A tryptophan on a β-strand, with a glutamate two positions along, marked one part of the binding site on the target, a VOC domain-containing protein from Microbacteriaceae. The rest of the site combined aromatic and aliphatic strand residues with loops bearing prolines and acidic side chains.

The target sequence was: MKPTYIYLPTDDLARSSRYYRETLGLEEAWREGDDTVAFAVPGGGLQLMLSTAPGAQGVMYLVPSVQQFLDSRHAITVVSPPEAIPGGVVVGLEDVSGNAFYVFDQVDPEAPAGS

The starting binder, an antibody Fv, was: VH: EVQLQQSGPELEKPGASVKISCMASGYTFTDHFMNWVKQSNGKSLEWIGNIDARTGDTRYNQKFKDKATLTVDKSSSTAYMQLKSLTSEDSAVYYCARNSGLFFGAGAMAYWGQGTSVTVSS VL: DIVMTQSPATLSVTPGDRVSLSCRASQSVGKYLHWYQQKSHESPRLLIKYTKPTGIPSRFSGSGSGSDFTLSINSVEPEDVGVYYCQNGVDFSFTFGSGTKLEIK

Folding the sequences together gives this model.
């Protein structure tokens, strides 16, 4: 499991993006329309993903295969069913304390702004 | 700005095949799905399927699995839908439509082509 | 397949009216429900993704979760004439409702 993104849902992408850019001084890594903006975190490797999509805040982990991850484990709580993404799949999970996290796979992790 | 430009109207005979193109611009083609939607009689919307422009993987509505074939050409940023064995029931307007987001909202279609009318005459 | 049921089929209103369009899913779709507007001779336009606007006029809002959803227009304008579709976004069938036609009296 490789932590790749921290998912940060927002009702106002423009306002939240301005906060991270102007108040916190983070560098915008990439964006997609009015849907998603990603910010680089100093130290590299991990990005903050601001999005209008619903869901809980949580870490997004890259794995070789979401299906294999789920099939090889029992007692996994799925709170957001597997959803296709370009090149892969993402699933929303919950730990035993109710903390949300995500697991995804993706062919070519040079995908849209990870680079 | 995202644009999806579809090929022009088609008039065909029963039993023929047709291939509709959807040329994309204003974004990285391989970062998104392309969806195809049928609209009959200016009313009913039916999702036909989508294609992952990065991998070529396709997903079909079971109703259209034996009717439509989706492909992409990455070098021209163009998606294609082929309809085979045409009947009068295939007469409709067909849209290509790109998904909204990258990780979430794959089923939401934020950008639409202008539509391609297909008429199957007896 | 998840069946999407919209009501009413047609809604005739006066400009300035507050209106609500209903959409019901045959199974829970959580928050994964989208709304589209289609004006005469145009392609569909995404209005509401989940329950959130997509850069559309603020008079439009979406609400609901699970299987019952509402599109609200708090002050209808003449330009809002068209057909409104809900869409299931939770499975790969992505089924649409039959639409609600909004007309001006």
């Amino acid at each position: 499991m490789k932590p790749t993104y921290i998912y940060l849902p927002t009702d106002d992408l423009a306002r939240s993006s301005r906060y991270y850019r102007e108040t916190l001084g983070l560098e915008e890594a990439w964006r997609e329309g009015d849907d998603t903006v990603a910010f680089a975190v100093p130290g590299g490797g991990l990005q903050l993903m601001l999005s209008t999509a619903p869901g809980a805040q949580g870490v997004m982990y890259l794995v070789p295969s979401v299906q294999q991850f789920l099939d090889s484990r029992h007692a996994i709580t799925v709170v957001s069913p597997p959803e296709a993404i370009p090149g892969g799949v993402v699933v929303g999970l919950e730990d035993v304390s109710g903390n949300a996290f995500y697991v995804f796979d993706q062919v070519d992790p040079e995908a849209p702004a990870g680079s | 700005e995202v644009q999806l430009q579809q090929s022009g109207p088609e008039l065909e005979k029963p039993g023929a095949s047709v291939k509709i193109s959807c040329m994309a611009s204003g974004y990285t083609f391989t970062d998104h799905f392309m969806n195809w939607v049928k609209q009959s009689n200016g009313k009913s919307l039916e999702w036909i399927g989508n294609i992952d422009a990065r991998t070529g993987d396709t997903r079909y509505n079971q109703k259209f699995k034996d009717k439509a074939t989706l492909t992409v050409d990455k070098s021209s940023s163009t998606a294609y839908m082929q309809l085979k064995s045409l009947t009068s029931e295939d007469s409709a307007v067909y849209y290509c439509a790109r998904n909204s987001g990258l990780f979430f909202g794959a089923g939401a279609m934020a950008y639409w082509g202008q539509g391609t009318s297909v008429t199957v005459s007896s | 397949d998840i069946v999407m049921t919209q009501s009413p089929a047609t809604l005739s209103v006066t400009p300035g009216d507050r209106v609500s369009l209903s959409c019901r899913a045959s199974q829970s779709v959580g928050k994964y429900l989208h709304w589209y507007q289609q004006k005469s001779h145009e392609s569909p336009r995404l209005l509401i993704k989940y329950t959130k606007p997509t850069g559309i006029p603020s008079r439009f809002s979406g609400s609901g979760s699970g299987s019952d959803f509402t599109l609200s227009i708090n002050s209808v304008e003449p330009e809002d004439v068209g057909v409104y579709y809900c869409q299931n976004g939770v499975d790969f069938s992505f089924t649409f409702g039959s639409g609600t036609k909004l007309e001006i009296k």

All structures were computed, so every effect on binding described here is a prediction rather than a measurement. Residues are numbered sequentially along each chain; H: and L: denote the antibody's heavy and light chains, and unprefixed residues belong to the target. Each mutant was made from, and compared with, the best design so far, termed the template.

The replacement of L:phenylalanine 92 to tyrosine, in CDR-L3, seemed to hurt predicted binding. The phenylalanine had rested against Ala84, and the tyrosine kept that contact while adding a hydrogen bond to the Ala84 backbone. The contacts did not explain the decline, although a new hydrogen bond need not repay the cost of taking a hydroxyl out of water.

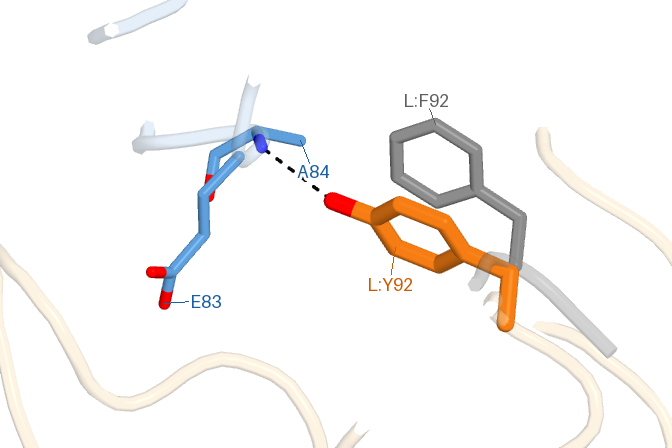
L:phenylalanine 92 to tyrosine beside Glu83 and Ala84, with the old side chain in gray, the new one in orange and target residues in blue. In every panel, a dashed line is a polar contact in that particular model; a bond that most other predictions lack is treated as absent in the text.

Incorporating H:arginine 59 to serine, H:phenylalanine 104 to tryptophan and L:tyrosine 32 to tryptophan was predicted to reduce affinity sharply. The mutant could not be placed reliably on the target. In the template, H:Arg59 of CDR-H2 had only grazed Ala84, L:Tyr32 of CDR-L1 had hydrogen-bonded to Ser80, and H:Phe104 of CDR-H3 had nestled among Tyr7, Ala53, Met60, Val90 and Tyr102. A larger ring may have crowded that hydrophobic surface, but no replacement was tested alone.

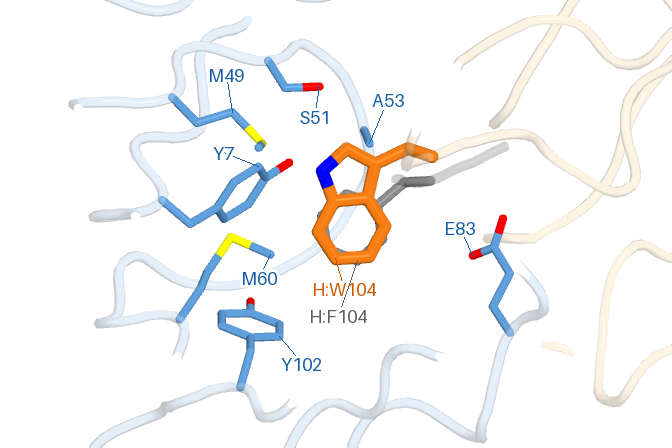
H:phenylalanine 104 to tryptophan, with Tyr7, Ala53, Met60 and Tyr102.

In models of the complex, the mutant combining H:arginine 59 to lysine, H:serine 100 to threonine and H:phenylalanine 103 to methionine bound far less favorably than the template. Its position was too uncertain for contacts to be assigned. H:Arg59 and H:Ser100 had made only marginal contact, whereas H:Phe103 had lain against Tyr5, Met49, Met60, Ile85 and the target's Phe104. Exchanging that rigid ring for a flexible chain was a plausible, though unproven, cause.

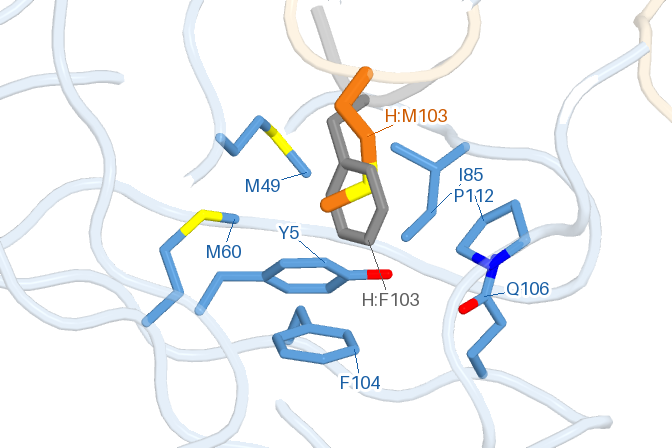
H:phenylalanine 103 to methionine, with Tyr5, Met49, Met60, Ile85 and the target's Phe104.

For L:glycine 55 to asparagine with L:serine 93 to proline, the computed effect on binding was strongly unfavorable. Neither original residue, in CDR-L2 and CDR-L3 respectively, had held a steady contact, and the mutant gave no dependable binding geometry. Proline restricts the backbone and might have distorted the loop beside L:Phe92, but this was conjecture.

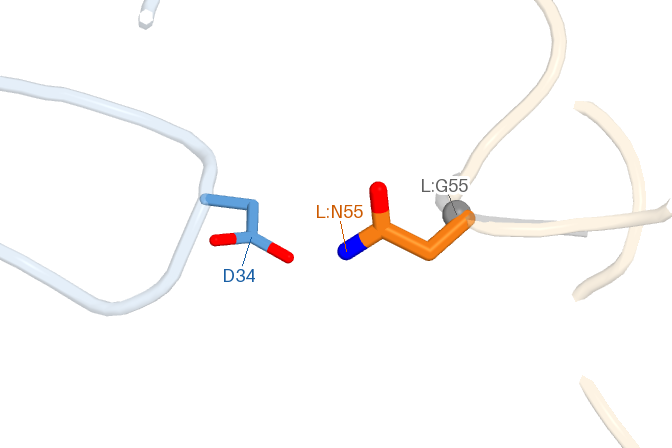
L:glycine 55 to asparagine near Asp34, with the mutant laid onto the template's pose.

Pairing H:aspartate 31 to asparagine with H:alanine 106 to serine appeared to hurt predicted binding badly. Both positions kept their contacts, the first (CDR-H1) against Pro112 and the second (CDR-H3) through a backbone hydrogen bond to Glu83. Elsewhere L:Tyr32 reached Pro81, but H:Arg54 lost its bond to the Asp108 backbone and H:Phe103 drew away from the target's Phe104. These shifts hardly accounted for so large a decline.

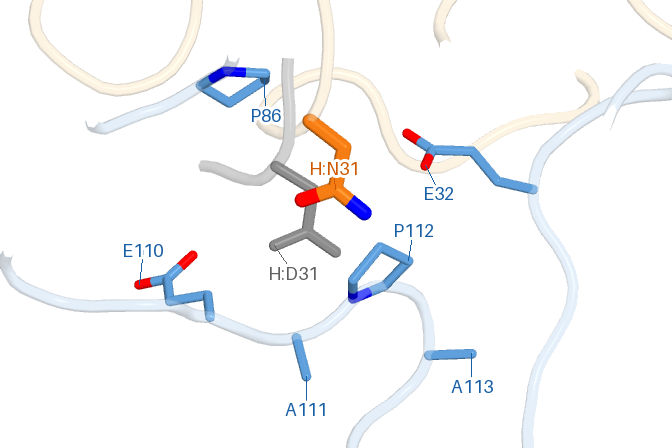
H:aspartate 31 to asparagine, with Glu32, Pro86 and Pro112.

Introducing H:phenylalanine 104 to tryptophan together with H:glycine 105 to tyrosine was expected to lower affinity greatly. No trustworthy arrangement of the complex emerged. H:Gly105 had brought the CDR-H3 backbone close enough to hydrogen-bond to Glu83, and two bulkier neighbors may have prevented that approach. Tryptophan at H:104 had now featured in two poor mutants, though never by itself.

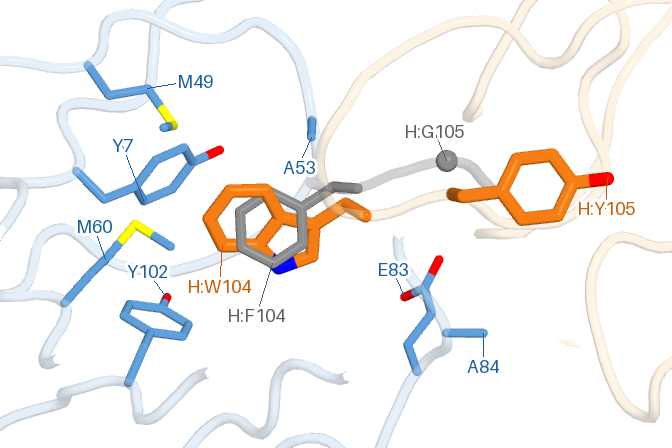
H:phenylalanine 104 to tryptophan and H:glycine 105 to tyrosine, with Tyr7, Met60, Glu83 and Ala84.

When modeled with the target, the mutant carrying L:threonine 54 to isoleucine, in CDR-L2, bound less favorably than the template. The threonine had lacked a stable contact, and the isoleucine merely brushed Asp34, an unsuitable partner for a hydrocarbon side chain. L:Lys52 gained a hydrogen bond to the Thr52 backbone, while H:Asp31 left Pro112 and L:Lys31 left Pro54, suggesting a small shift of the whole interface.

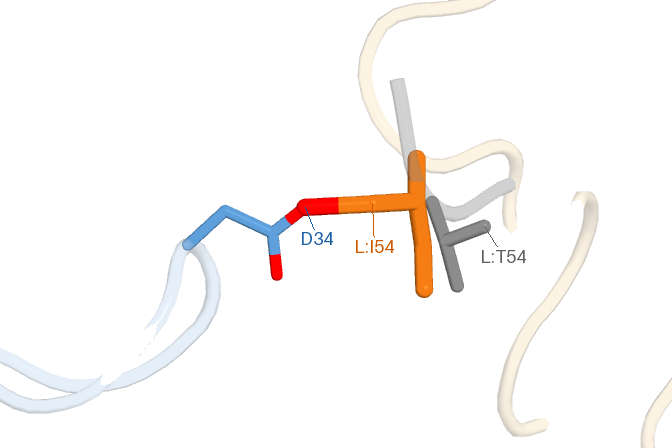
L:threonine 54 to isoleucine near Asp34.

The predicted effect of L:tyrosine 32 to lysine was favorable for binding. The tyrosine's hydrogen bond to Ser80 gave way to a salt bridge between the lysine and Glu83, and L:Lys52 gained a bond to the Thr52 backbone. A flexible, positively charged side chain probably complemented this acidic strand residue better than a neutral ring. The mutant became the template.

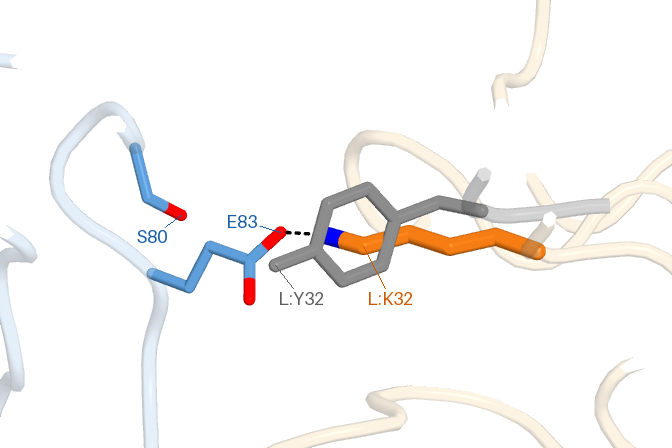
L:tyrosine 32 to lysine, with Ser80 and Glu83.

The replacement of H:leucine 102 to aspartate, in CDR-H3, seemed to do severe harm to predicted binding. The leucine had leaned on Trp30 and Glu32, whereas the mutant found no convincing position on the target. Aspartate presumably both removed the nonpolar cover from the tryptophan and set a negative charge against the glutamate.

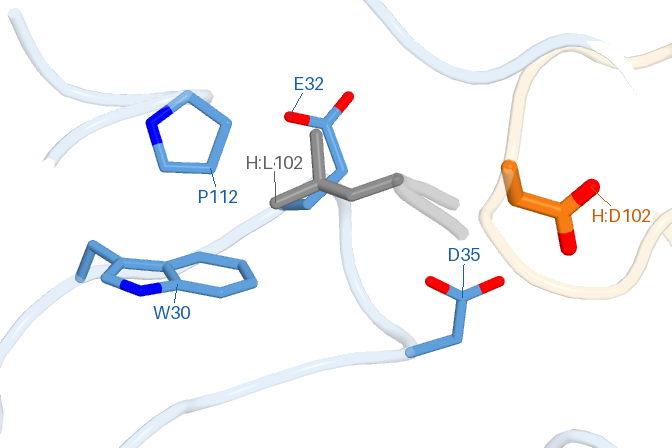
H:leucine 102 to aspartate, with Trp30, Glu32, Asp35 and Pro112.

Incorporating H:aspartate 31 to asparagine, H:alanine 108 to valine and L:glycine 55 to asparagine was predicted to boost affinity. The local contacts were unchanged: H:31 still skimmed Pro86 and Pro112, L:55 skimmed Asp34, and H:108 in CDR-H3 had no steady partner. Elsewhere H:Arg54 settled against Pro86 and L:Lys49 hydrogen-bonded to Thr52, while contacts from H:Phe104 to Met60, L:Lys31 to Pro54 and L:Lys52 to Thr52 lapsed. The gain had no clear source, but both asparagines, seen earlier in poor mutants, were evidently tolerated in this setting. All three replacements entered the template.

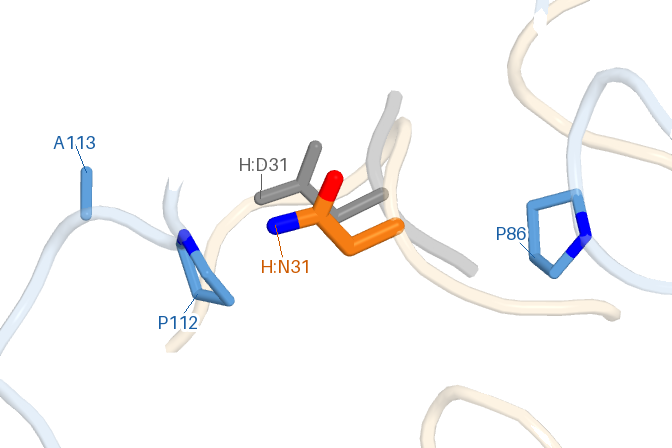
H:aspartate 31 to asparagine, with Pro86, Pro112 and Ala113.

In the computed complex, the mutant with H:tyrosine 111 to proline and L:lysine 32 to arginine bound less favorably than the template. Arginine preserved the salt bridge to Glu83, while proline gave up the tyrosine's faint contact with Gly33 and Asp34. H:Thr55 reached Val107, but H:Arg54 left Pro86 and H:Ser100 lost a hydrogen bond to Asp35. The proline may have disturbed the base of CDR-H3, although the arginine could not be cleared.

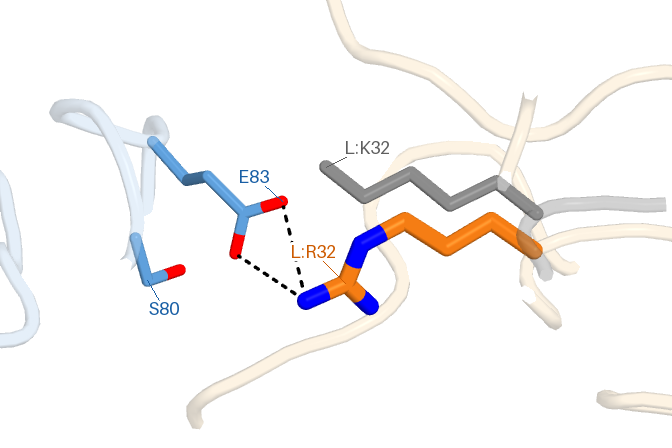
L:lysine 32 to arginine, with Ser80 and Glu83.

For H:histidine 32 to tyrosine, H:arginine 98 to tyrosine and H:leucine 102 to histidine together, the predicted effect was highly unfavorable for binding. All three original residues had converged on Glu32. H:Tyr32 retained the histidine's hydrogen bond and packing, but H:Tyr98 abandoned the salt bridge, and H:His102 kept Trp30 while losing Glu32 and Pro112. Hydrogen bonds from H:Ser100 to Asp35 and L:Lys49 to Thr52 also disappeared. Stripping partners from Glu32 probably outweighed the packing regained at Met60 and Pro54.

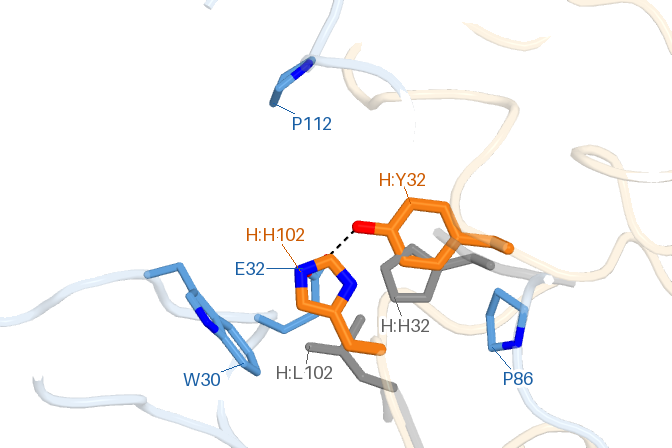
H:leucine 102 to histidine and H:histidine 32 to tyrosine, with Trp30, Glu32 and Pro112.

Combining H:leucine 102 to isoleucine with L:lysine 32 to tyrosine seemed to weaken predicted binding. Isoleucine reproduced the leucine's contacts with Trp30, Glu32 and Pro112, while the tyrosine rested on Pro54 and forfeited the salt bridge to Glu83. New polar contacts, from H:Gly105 to Glu83 and from L:Lys49 and L:Asn55 to Asp34, did not compensate. Since lysine alone had outperformed tyrosine earlier, this reversion was the likelier cause.

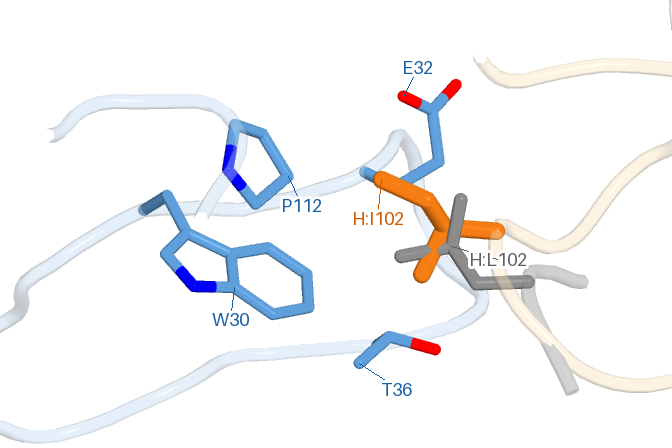
H:leucine 102 to isoleucine, with Trp30, Glu32, Thr36 and Pro112.

Introducing H:leucine 102 to isoleucine with L:threonine 51 to glycine was expected to raise affinity. Isoleucine again covered Trp30, Glu32 and Pro112, and L:51 in CDR-L2 had no steady contact before or after. H:Phe103 gained Val90, H:Phe104 traded Tyr102 for Met60, and H:Thr55 met Gly87, while H:Arg54 left Pro86. The aromatic pair may have seated better, but neither replacement could be credited individually. Both were carried into the template.

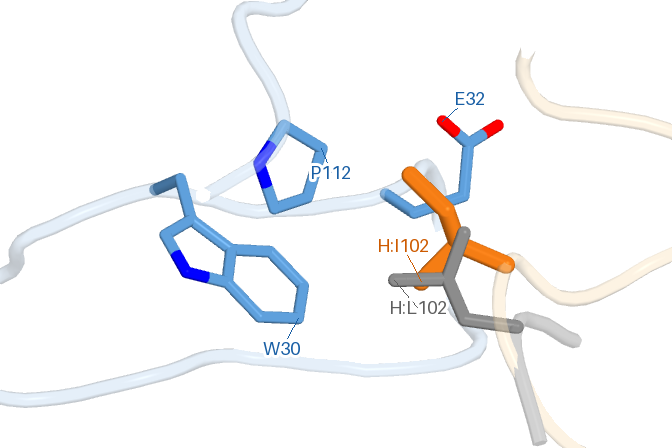
H:leucine 102 to isoleucine, with Trp30, Glu32 and Pro112.

Modeled against the target, the mutant bearing H:arginine 98 to phenylalanine and L:tyrosine 50 to glutamine bound much less favorably than the template. The salt bridge to Glu32 vanished, and the glutamine in CDR-L2 kept Pro54 but lost Ala53. Although H:Thr28 formed hydrogen bonds to Glu32, CDR-H2 lost its packing on Gly87 and H:Ile102 left Pro112. Both mutants with an aromatic residue at H:98 had fared badly, consistent with a need for positive charge there, though each carried other replacements.

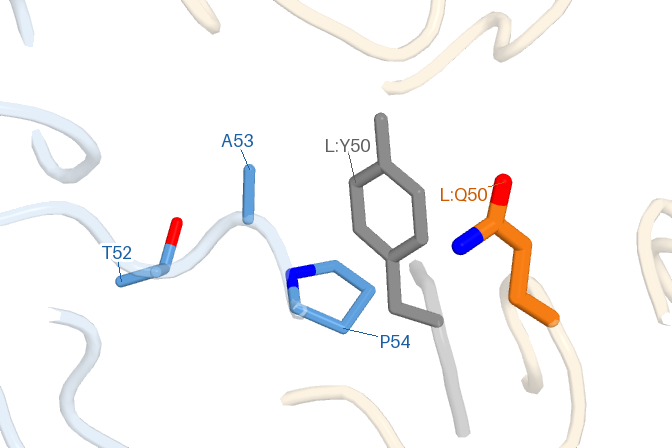
L:tyrosine 50 to glutamine, with Thr52, Ala53 and Pro54.

The computed effect of H:phenylalanine 33 to isoleucine with H:aspartate 52 to glutamate was markedly unfavorable for binding. The isoleucine in CDR-H1 still touched Ala84, Ile85 and Pro86. The glutamate in CDR-H2 kept the hydrogen bond to the Gly87 backbone but no longer lay against Pro86, and H:Phe104 regained Tyr102. So modest a change in contacts explained little; the flat ring and shorter acid may simply have fitted this stretch more closely.

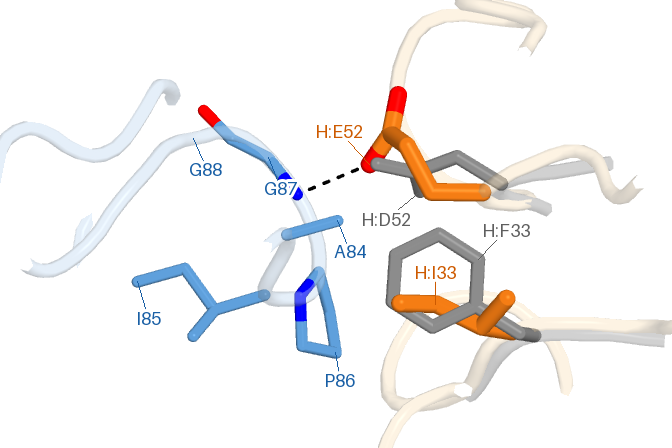
H:aspartate 52 to glutamate and H:phenylalanine 33 to isoleucine, with Ala84, Ile85, Pro86 and Gly87.

The replacement of H:serine 100 to asparagine, in CDR-H3, appeared to hurt predicted binding. The serine had hydrogen-bonded to Asp35, whereas the asparagine pressed against Asp35 and bonded to Asp34 instead. H:Gly105 also lost its backbone bond to Glu83, suggesting that the larger side chain had displaced the loop.

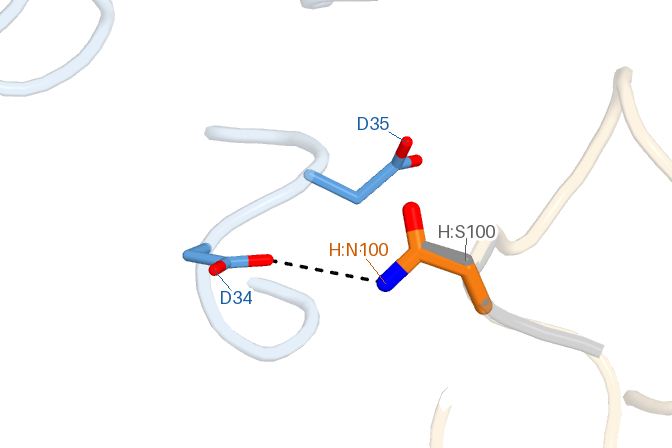
H:serine 100 to asparagine, with Asp34 and Asp35.

The best design overall was the template completed by H:leucine 102 to isoleucine and L:threonine 51 to glycine, which also carried L:Lys32, H:Asn31, H:Val108 and L:Asn55. It was predicted to bind far better than the starting antibody, through a confidently modeled interface.

Its sequence was: VH: EVQLQQSGPELEKPGASVKISCMASGYTFTNHFMNWVKQSNGKSLEWIGNIDARTGDTRYNQKFKDKATLTVDKSSSTAYMQLKSLTSEDSAVYYCARNSGIFFGAGVMAYWGQGTSVTVSS VL: DIVMTQSPATLSVTPGDRVSLSCRASQSVGKKLHWYQQKSHESPRLLIKYGKPTNIPSRFSGSGSGSDFTLSINSVEPEDVGVYYCQNGVDFSFTFGSGTKLEIK

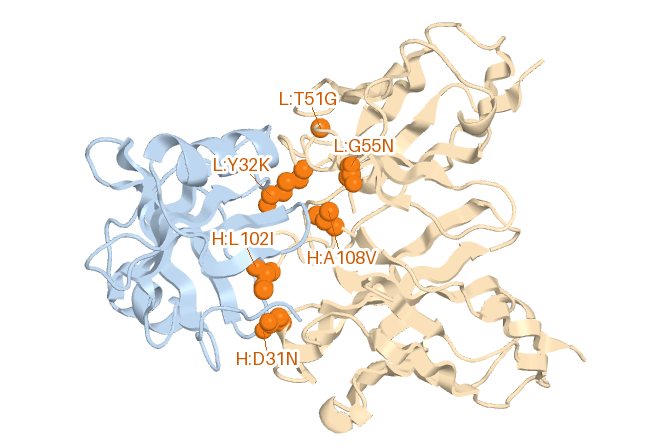
The whole final complex, with the target in pale blue, the binder in pale orange and side chains that differ from the start as orange spheres.

Taken together, the predictions favored a hydrophobic CDR-H3 center surrounded by partners for the target's acidic residues. H:Phe103 and H:Phe104 covered the surface formed by Tyr5, Tyr7, Met60, Ile85 and Val90, and H:102 suited leucine or isoleucine against Trp30. Around them, the preferred residues were arginine at H:98 for Glu32, a small hydroxyl at H:100 for Asp35, and lysine at L:32 for Glu83, the only improvement traced to a single replacement. H:Gly105 also bonded to Glu83, and the framework residue L:Lys49 paired with Asp34 and Asp35. H:Phe33, H:Asp52 and L:Phe92 held the stretch from Ala84 to Gly87, H:Arg54 bonded to the backbone of Val107 and Asp108, and L:Tyr50 covered Ala53 and Pro54.

The predictions most clearly disfavored aspartate at H:102, and also asparagine at H:100, tyrosine at L:92 and isoleucine at L:54. On the weaker evidence of combined replacements, they argued against extra bulk at H:104 and H:105, prolines at L:93 and H:111, and loss of the H:103 ring or the H:98 charge. A new hydrogen bond did not by itself improve predicted binding; the favored designs matched the target's charges while preserving the aromatic center.